# Mutating a nanobody against a RelE/ParE family toxin

The target was a Spirosomataceae protein from the RelE/ParE family, the toxic partners in bacterial type II toxin-antitoxin systems. The binder was a nanobody (VHH) of 118 residues.

Target sequence: MGGRKIIVRQSVADSIAGIAWFIESKGLVKTAEKFSDSVYDFLEKLGQPLREYNVCRDPDRALLGYKCVVFKKKYTIVFIESTDELLICEFIPSKLIYW

Starting nanobody: QVKLEESGGGLVQAGGSLRLSCAASGSIDDFFLIGWFRQAPGKEREFVADILTSDDDTYYADSVKGRFTIYRDNYKNTVYLQMNSLKPEDTAVYYCNALDLGKRASYWGQGTQVTVSS

Backbone model:
Amino acid sequence: MGGRKIIVRQSVADSIAGIAWFIESKGLVKTAEKFSDSVYDFLEKLGQPLREYNVCRDPDRALLGYKCVVFKKKYTIVFIESTDELLICEFIPSKLIYW
Amino acid sequence: QVKLEESGGGLVQAGGSLRLSCAASGSIDDFFLIGWFRQAPGKEREFVADILTSDDDTYYADSVKGRFTIYRDNYKNTVYLQMNSLKPEDTAVYYCNALDLGKRASYWGQGTQVTVSS
């Protein structure tokens, strides 16, 4: 495929699992599964060839060269790009990053 | 205080249709999802359908798939459950549910009775 490998930081995987568990605990088992799957599907697509990403708008993350993308309008995925990999560093509600 | 108010229940003949409404006191975009559950006498509450506020993605219980449609109208700040081809086994109290991920909270309406006669 010529794309880049996606490496997910453990803290991010734990966050996704925690959200999925909360949804499941409310009796929404399949919805929880679909949410978790959709996040990981989106992450895998970030490594596709010829994808370009913007530096985060948040000044602190921008200064450090972090990239940001929005997932489903409400979540921001923060990552570091290298030649062969994308390291997924954060998965958080967008309102916690933006002004 | 989050308030959910259901309406639209009633008595209907088998094969008929009803549309349930769930109105929220705050913006429905603030929730992760809005959903419907139902509880028949002597049975446990069961999932019916839900809709994600982020992209309107939906999911249905197998027992209602193809007959019920959940959708929302952001202008009216309301989620609807269109119930077609109703069967006596659909008779239950229907509850609206909203999930707020930021607060780790779940909210319920008071319920609306749906009765399907044969």
């Amino acid at each position: 495929m010529g794309g880049r490998k996606i490496i997910v930081r453990q803290s991010v995987a734990d966050s996704i699992a925690g959200i999925a568990w909360f949804i499941e605990s409310k009796g929404l088992v399949k919805t929880a599964e679909k949410f978790s799957d959709s996040v990981y599907d989106f992450l895998e697509k970030l490594g596709q060839p010829l994808r370009e990403y913007n530096v985060c708008r948040d000044p602190d993350r921008a200064l450090l060269g972090y990239k940001c993308v929005v997932f489903k309008k409400k979540y921001t995925i923060v990552f570091i790009e290298s030649t062969d990999e994308l390291l997924i560093c954060e998965f958080i509600p967008s309102k916690l990053i933006y002004w | 205080q989050v308030k959910l108010e259901e309406s639209g229940g009633g008595l209907v003949q088998a094969g008929g249709s009803l549309r349930l409404s769930c109105a929220a006191s705050g913006s429905i975009d603030d929730f992760f999802l809005i959903g419907w559950f139902r509880q028949a006498p002597g049975k446990e509450r069961e999932f019916v359908a839900d809709i994600l506020t982020s992209d309107d993605d939906t999911y249905y219980a197998d027992s209602v798939k193809g007959r019920f449609t959940i959708y929302r109208d952001n202008y009216k700040n309301t989620v609807y459950l269109q119930m077609n081809s109703l069967k006596p086994e659909d008779t239950a109290v229907y509850y609206c549910n909203a999930l707020d991920l930021g607060k780790r909270a779940s909210y319920w309406g008071q319920g609306t009775q749906v009765t399907v006669s044969s």

The site on the toxin centred on a mostly helical stretch from Gly18 to Phe35, where hydrophobic Ile19, Phe22, Ile23, Leu28 and Phe35 lay among Lys26, Lys30, Thr31 and Lys34. Nearby were Lys72, Lys74, Tyr75, Pro93 and Lys95.

Every structure and every change in binding described here was predicted by computer, and none was checked by measurement. A script chose the mutations, always in the nanobody, and each mutant was built on the current lead, initially the starting design. Numbering is sequential along each chain and follows no antibody scheme.

Mutant 1. D50G/Y59R was predicted to leave the nanobody's hold on the toxin far looser than the current lead's. In CDR2, Asp50 had hydrogen-bonded to the toxin's Thr31, and Tyr59 had rested against its Lys30. Glycine has no side chain to make that bond, and arginine brings positive charge toward a lysine. Either could have hurt, but the mutant had no reliable pose to inspect.

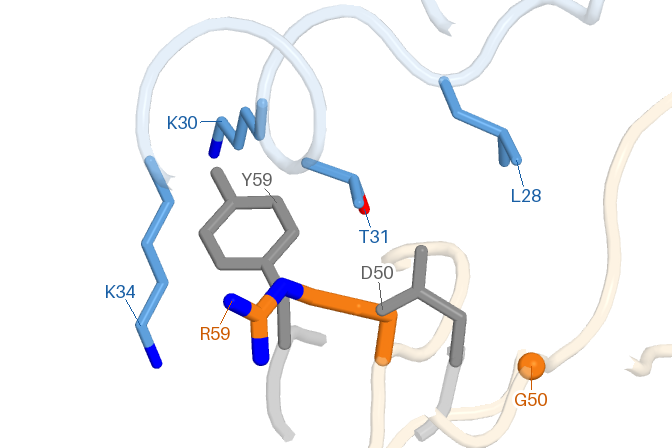
Y59R and D50G beside the toxin's Leu28, Lys30, Thr31 and Lys34, with old side chains in gray, new ones in orange and toxin residues in blue. These views use one predicted model apiece and draw its polar contacts as dashes; the text counts only contacts that most of the models share.

Mutant 2. With D50T/S54H, the nanobody was computed to underperform the current lead by a wide margin, and its placement became uncertain. Threonine can hydrogen-bond, but it is shorter than Asp50 and may not have reached the toxin's Thr31. Histidine also put a ring where the small Ser54 of CDR2 had touched the toxin's Lys72.

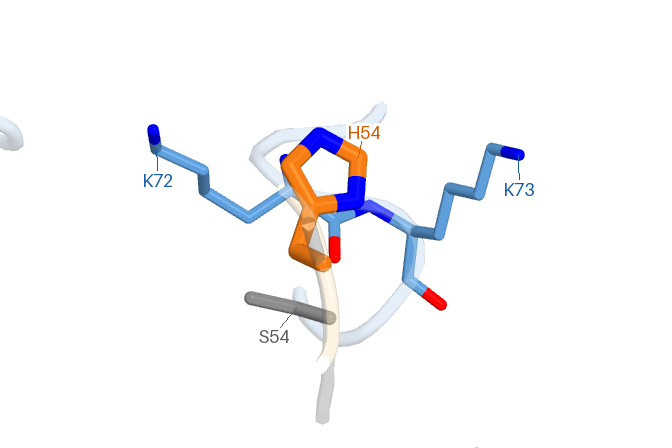
S54H beside the toxin's Lys72 and Lys73.

Mutant 3. Relative to the current lead, F31L/L101M made the predicted interaction much weaker. Phe31 in CDR1 had bonded to the toxin's Lys74 through its backbone, which leucine could in principle do too. Leu101 in CDR3 had nestled against the toxin's Ile19 and Phe22, and the more flexible methionine may have filled that space less well. With no dependable model of the complex, the cause stayed open.

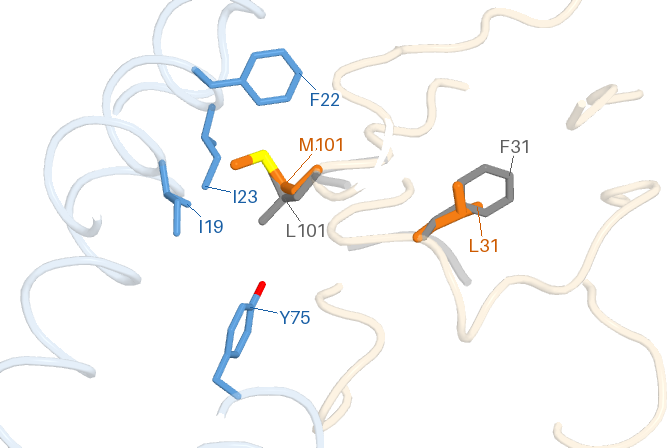
L101M and F31L laid onto the earlier design's pose, with the toxin's Ile19, Phe22, Ile23 and Tyr75.

Mutant 4. The nanobody bearing L33I/L99F was expected to stick far worse than the current lead, and it could not be placed with confidence. Leu33 in CDR1 and Leu99 in CDR3 had both met the toxin's Leu28, with Leu99 also reaching its Ile23 and Lys26. Both replacements were hydrophobic, so shape was the likelier problem: isoleucine branches closer to the backbone, and phenylalanine is larger and flat.

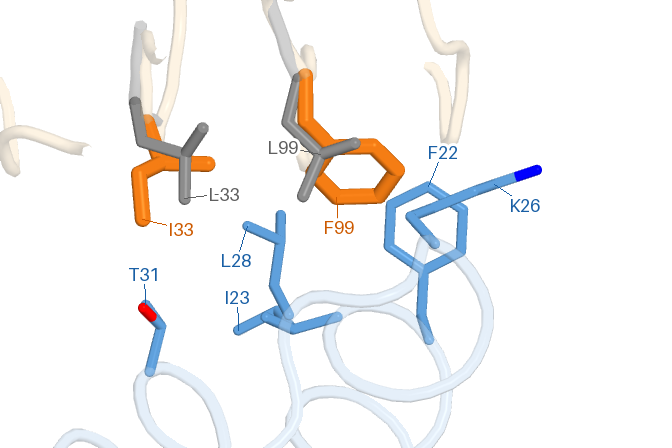
L99F and L33I laid onto the earlier design's pose, with the toxin's Phe22, Ile23, Lys26, Leu28 and Thr31.

Mutant 5. D50S/T53I loosened the predicted hold sharply, leaving no trustworthy pose. Both CDR2 residues had made hydrogen bonds, Asp50 to the toxin's Thr31 and Thr53 to its Lys74. Serine is a shorter, uncharged partner and isoleucine has no polar group, so both bonds may have been lost.

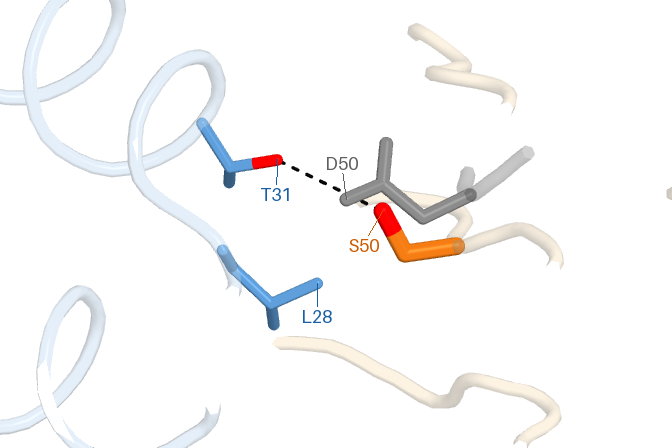
D50S beside the toxin's Leu28 and Thr31.

Mutant 6. With D55E/R104I, the nanobody fell far short of the current lead in the prediction. Asp55 in CDR2 had formed a salt bridge with the toxin's Lys72, and Arg104 in CDR3 had lain against its Phe22. Glutamate keeps the charge and isoleucine should suit an aromatic neighbour, so the old contacts did not explain why no clear binding mode emerged.

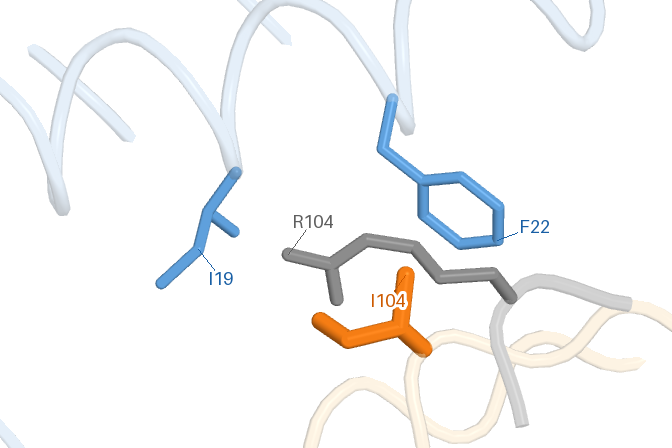
R104I beside the toxin's Ile19 and Phe22.

Mutant 7. D50E/D100E made the computed interaction much weaker than the current lead's, and the pose was unresolved. Each acid grew by one carbon. Asp100 in CDR3 had only grazed the toxin's Phe22, whereas Asp50 had been bonded to its Thr31. That made position 50 the likelier culprit, and suggested that negative charge alone was not enough there.

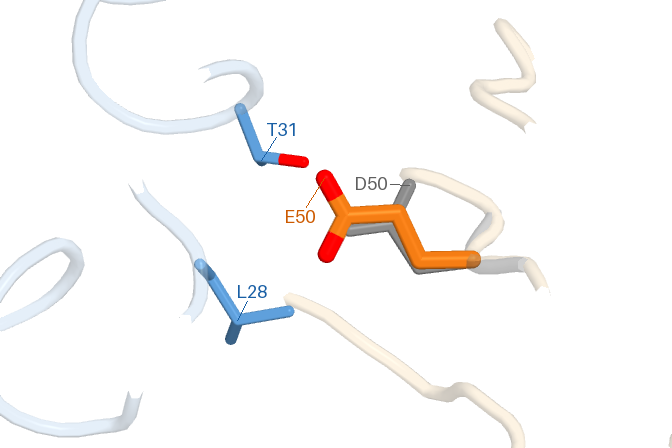
D50E laid onto the earlier design's pose, with the toxin's Leu28 and Thr31.

Mutant 8. The nanobody carrying D50L/D57H was predicted to stick far worse than the current lead, with no credible position on the toxin. Leucine resembles Asp50 in shape but cannot hydrogen-bond to the toxin's Thr31. Histidine removed the negative charge that Asp57, also in CDR2, had paired with the toxin's Lys34. Losing two acids was plausibly costly against such a lysine-rich site.

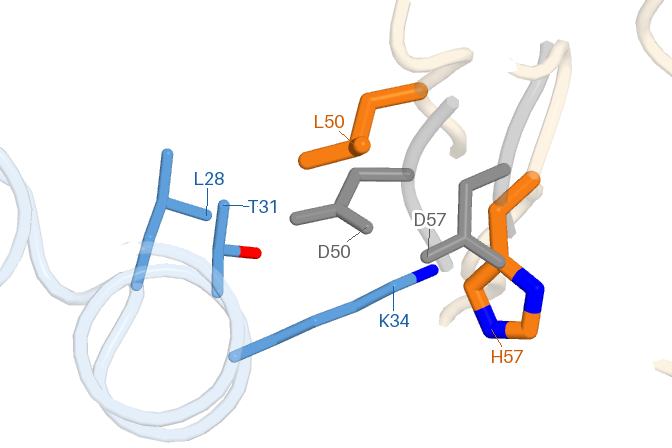
D50L and D57H beside the toxin's Leu28, Thr31 and Lys34.

Mutant 9. L33V/G102P tightened the predicted hold, and this mutant became the current lead. The smaller Val33 still met the toxin's Leu28. Gly102 had made no lasting contact, but proline settled against the toxin's Pro93 and may also have stiffened CDR3.

The rest of the interface shifted too. The nanobody's Phe37, Leu101 and Arg104 gained contact with the toxin's Gly27, Tyr75 and Ile19, respectively. Its Phe31 and Thr53 lost their hydrogen bonds to the toxin's Lys74, and Asp50 lay less snugly against the toxin's Thr31 while keeping its bond. Broader packing apparently outweighed those losses, though neither mutation could be credited alone.

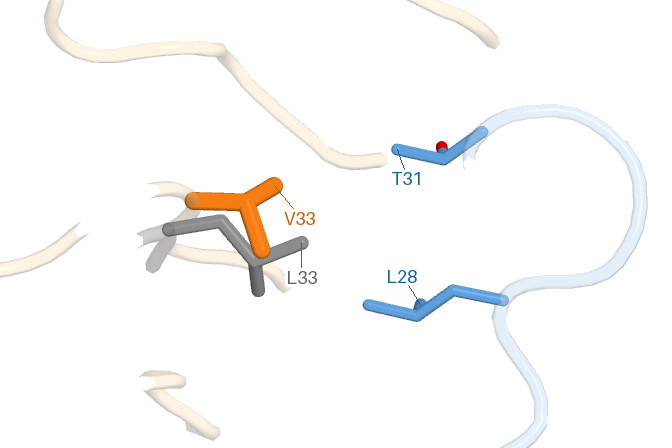
L33V beside the toxin's Leu28 and Thr31.

Mutant 10. With D30F/A105P, the nanobody was computed to underperform the current lead badly, and its pose became unreliable. Asp30 in CDR1 had only brushed the toxin's Lys74, as Ala105 in CDR3 had its Phe22. Such light contacts explained little. Phenylalanine did remove an acid near a lysine, and proline may have bent CDR3 out of shape.

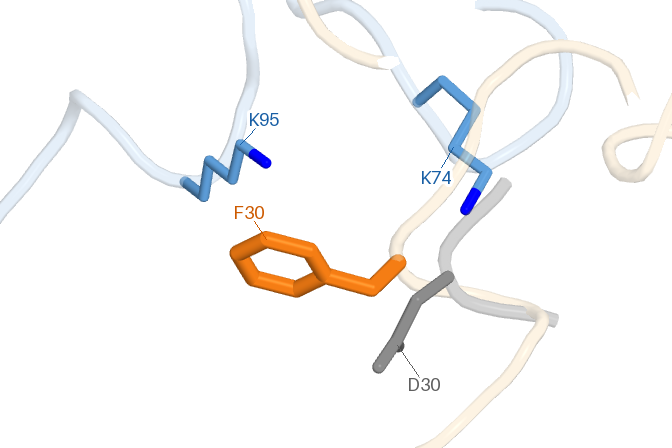
D30F beside the toxin's Lys74 and Lys95.

Mutant 11. Relative to the current lead, T53S/Y59W made the predicted interaction weaker. Thr53 had been in marginal contact with the toxin's Lys74, and serine made no consistent contact at all. Trp59 kept tyrosine's contact with the toxin's Lys30 and added its Lys34. A broad ring can lie well along lysine side chains, so the contacts gave no clear reason for the decline.

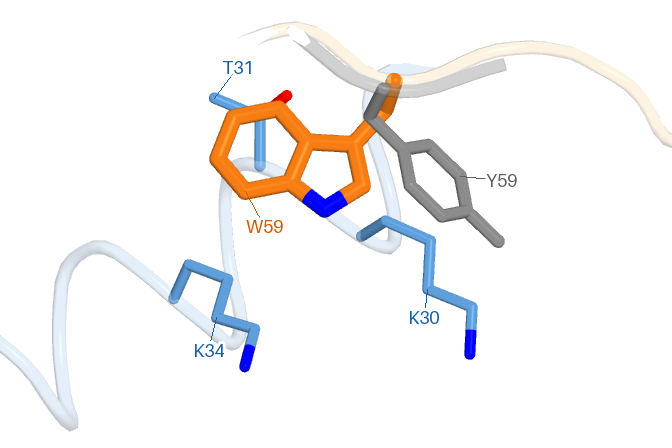
Y59W beside the toxin's Lys30, Thr31 and Lys34.

Mutant 12. The nanobody bearing D50R/L99Y was expected to stick far worse than the current lead, and no convincing complex formed in the model. Arginine replaced the acid bonded to the toxin's Thr31 with a long, positive side chain. Tyrosine, like phenylalanine before it, put a ring where Leu99 had fitted among the toxin's Ile23, Lys26 and Leu28, possibly crowding that spot.

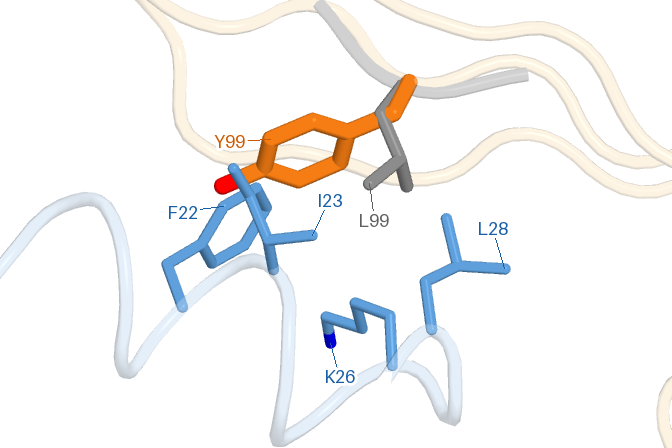
L99Y laid onto the earlier design's pose, with the toxin's Phe22, Ile23, Lys26 and Leu28.

Mutant 13. P102V/R104I left the predicted hold about as it was, and the current lead stayed. Valine kept proline's contact with the toxin's Pro93, suggesting that another compact hydrophobic residue could serve. Ile104 still touched the toxin's Phe22 but lost arginine's reach to its Ile19. Tolerance of R104I here cast suspicion on D55E in mutant 6, although the backgrounds differed.

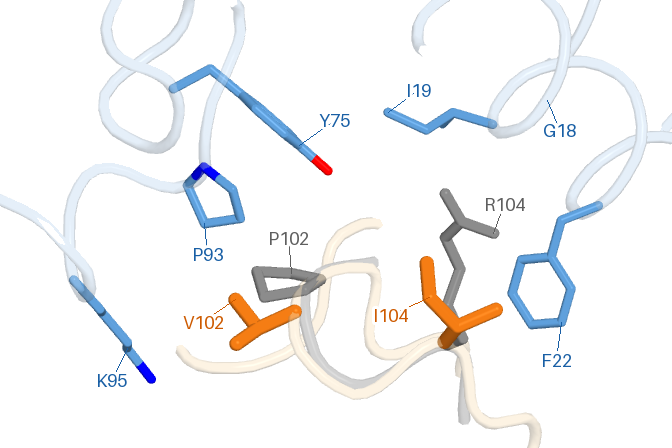
R104I and P102V beside the toxin's Gly18, Ile19, Phe22, Tyr75, Pro93 and Lys95.

Mutant 14. With F32Y/R104M, the nanobody outperformed the current lead in the prediction and replaced it. Phe32 in CDR1 had lain against the toxin's Ile23 and Phe35, and tyrosine kept Phe35 while trading Ile23 for Lys72. Met104 stayed on the toxin's Phe22 without arginine's contact with Ile19. Shedding a positive charge may have helped, but R104I had done that too with no net gain, so methionine's flexibility or tyrosine's hydroxyl may have mattered.

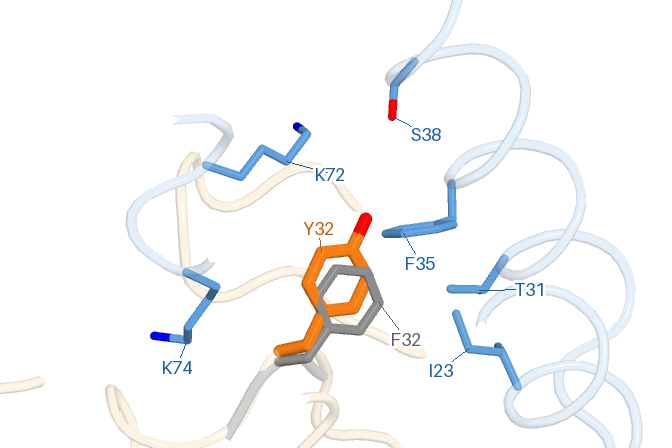
F32Y beside the toxin's Ile23, Thr31, Phe35, Ser38, Lys72 and Lys74.

Mutant 15. S54G/A105K made the computed interaction stronger, giving a new current lead. Glycine gave up Ser54's contact with the toxin's Lys72, and Lys105 only skimmed the toxin's Phe22, as alanine had. The gains lay elsewhere: the nanobody's Asp30 formed a salt bridge with the toxin's Lys74, while its Asp29 lost a backbone bond to that lysine. Tyr32 and Asp50 also came against the toxin's Thr31 and Leu28, respectively. Glycine may have let CDR2 relax and the nanobody reseat, but the two mutations were never separated.

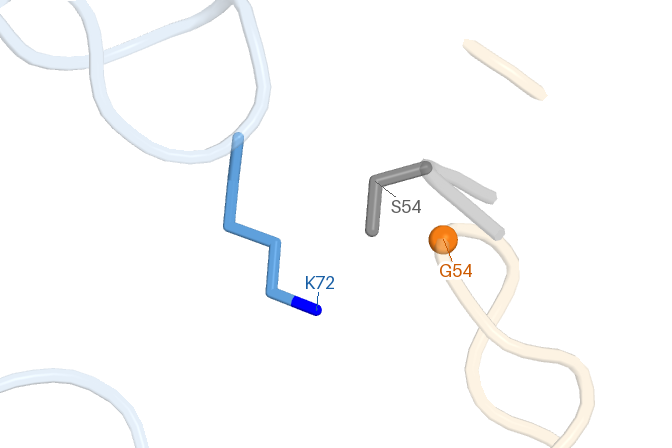
S54G beside the toxin's Lys72.

Mutant 16. The nanobody carrying L99P/S106P was predicted to stick far worse than the current lead, with no well-defined pose. Leu99 had contacted the toxin's Ile23, Lys26 and Leu28, and Ser106, at the other end of CDR3, had touched the same Lys26. Proline lacks both leucine's reach and a backbone NH, so two of them could well have distorted the loop's base.

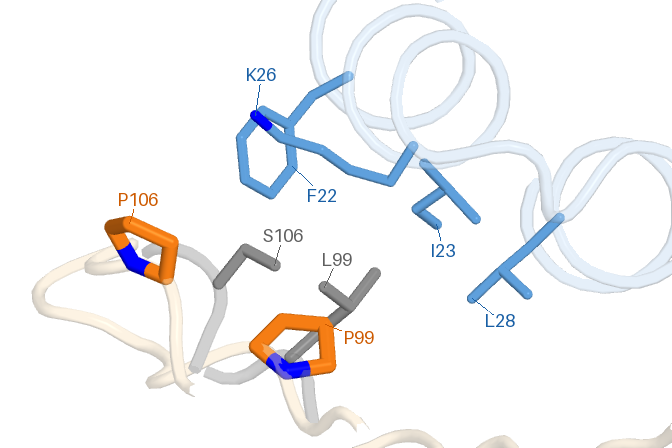
L99P and S106P laid onto the earlier design's pose, with the toxin's Phe22, Ile23, Lys26 and Leu28.

Mutant 17. Y59W/P102Y left the predicted hold looser than the current lead's. Trp59 kept the toxin's Lys30 and Lys34 but lost its Thr31. Tyr102 kept the toxin's Pro93, but left Lys74 and Tyr75 for Lys95 and Leu96.

Elsewhere, the nanobody's Tyr32 and Val33 came off the toxin's Thr31, and Asp30 lost its salt bridge. Asp29 and Thr53 regained hydrogen bonds to the toxin's Lys74, and Tyr32 returned to its Ile23, evidently without making up the difference. The larger rings may have nudged the nanobody back toward an earlier seating.

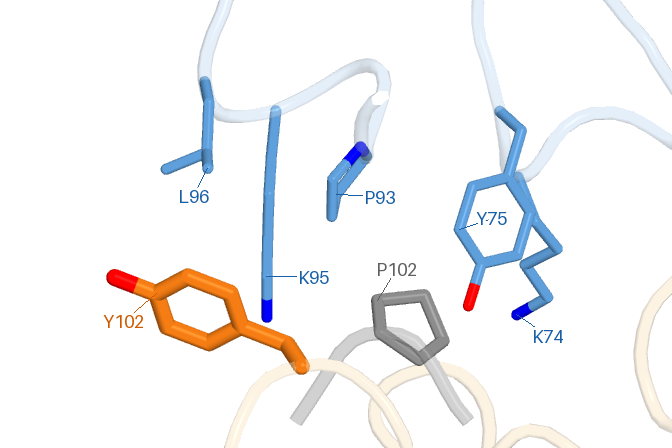
P102Y beside the toxin's Lys74, Tyr75, Pro93, Lys95 and Leu96.

The best design overall was mutant 15, which carried F32Y/L33V/S54G/G102P/R104M/A105K. It was predicted to bind far better than the starting nanobody, and its interface was modelled with confidence.

Final nanobody: QVKLEESGGGLVQAGGSLRLSCAASGSIDDFYVIGWFRQAPGKEREFVADILTGDDDTYYADSVKGRFTIYRDNYKNTVYLQMNSLKPEDTAVYYCNALDLPKMKSYWGQGTQVTVSS

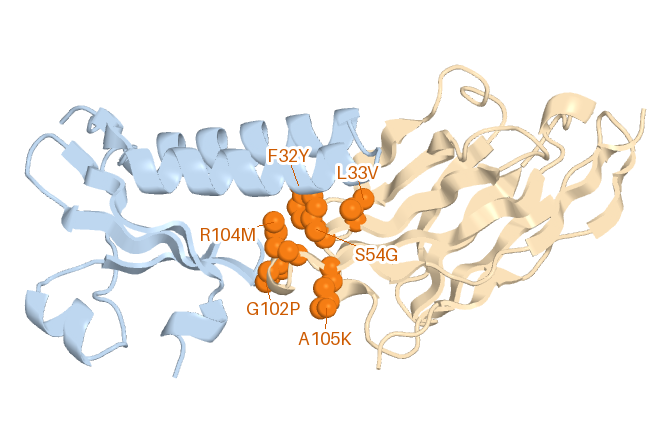
The whole final complex, with the toxin in pale blue, the nanobody in pale orange and side chains that differ from the start as orange spheres.

Against this toxin, the predictions favored a closely fitted hydrophobic core, largely from CDR3. The nanobody's Leu101 lay among the toxin's Ile19, Phe22, Ile23, Phe35 and Tyr75, with a backbone bond to Tyr75, and Met104 helped cover Ile19 and Phe22. Position 102 suited a compact residue, proline or perhaps valine, against the toxin's Pro93. The nanobody's Leu99, Val33 and framework Phe37 and Phe47 surrounded the toxin's Leu28, while its Tyr32 offered a ring to the toxin's Thr31 and Phe35.

Around that core, the predictions favored aspartates. The nanobody's Asp50 hydrogen-bonded to the toxin's Thr31, its Asp30 paired with the toxin's Lys74, and its Asp55 and Asp57 both ended up paired with the toxin's Lys34, where Tyr59 also rested. One possible liability remained untested: the nanobody's Lys103 sat close to the like charge of the toxin's Lys95.

The predictions disfavored every mutant that replaced Asp50, Leu99 or Tyr59, along with those that put a large ring at 102 or proline at 105 or 106. Since mutations always came in pairs, these are cautions more than verdicts on single residues. On balance, the models favored keeping the aspartates and the CDR3 leucines, with snug packing in preference to added bulk.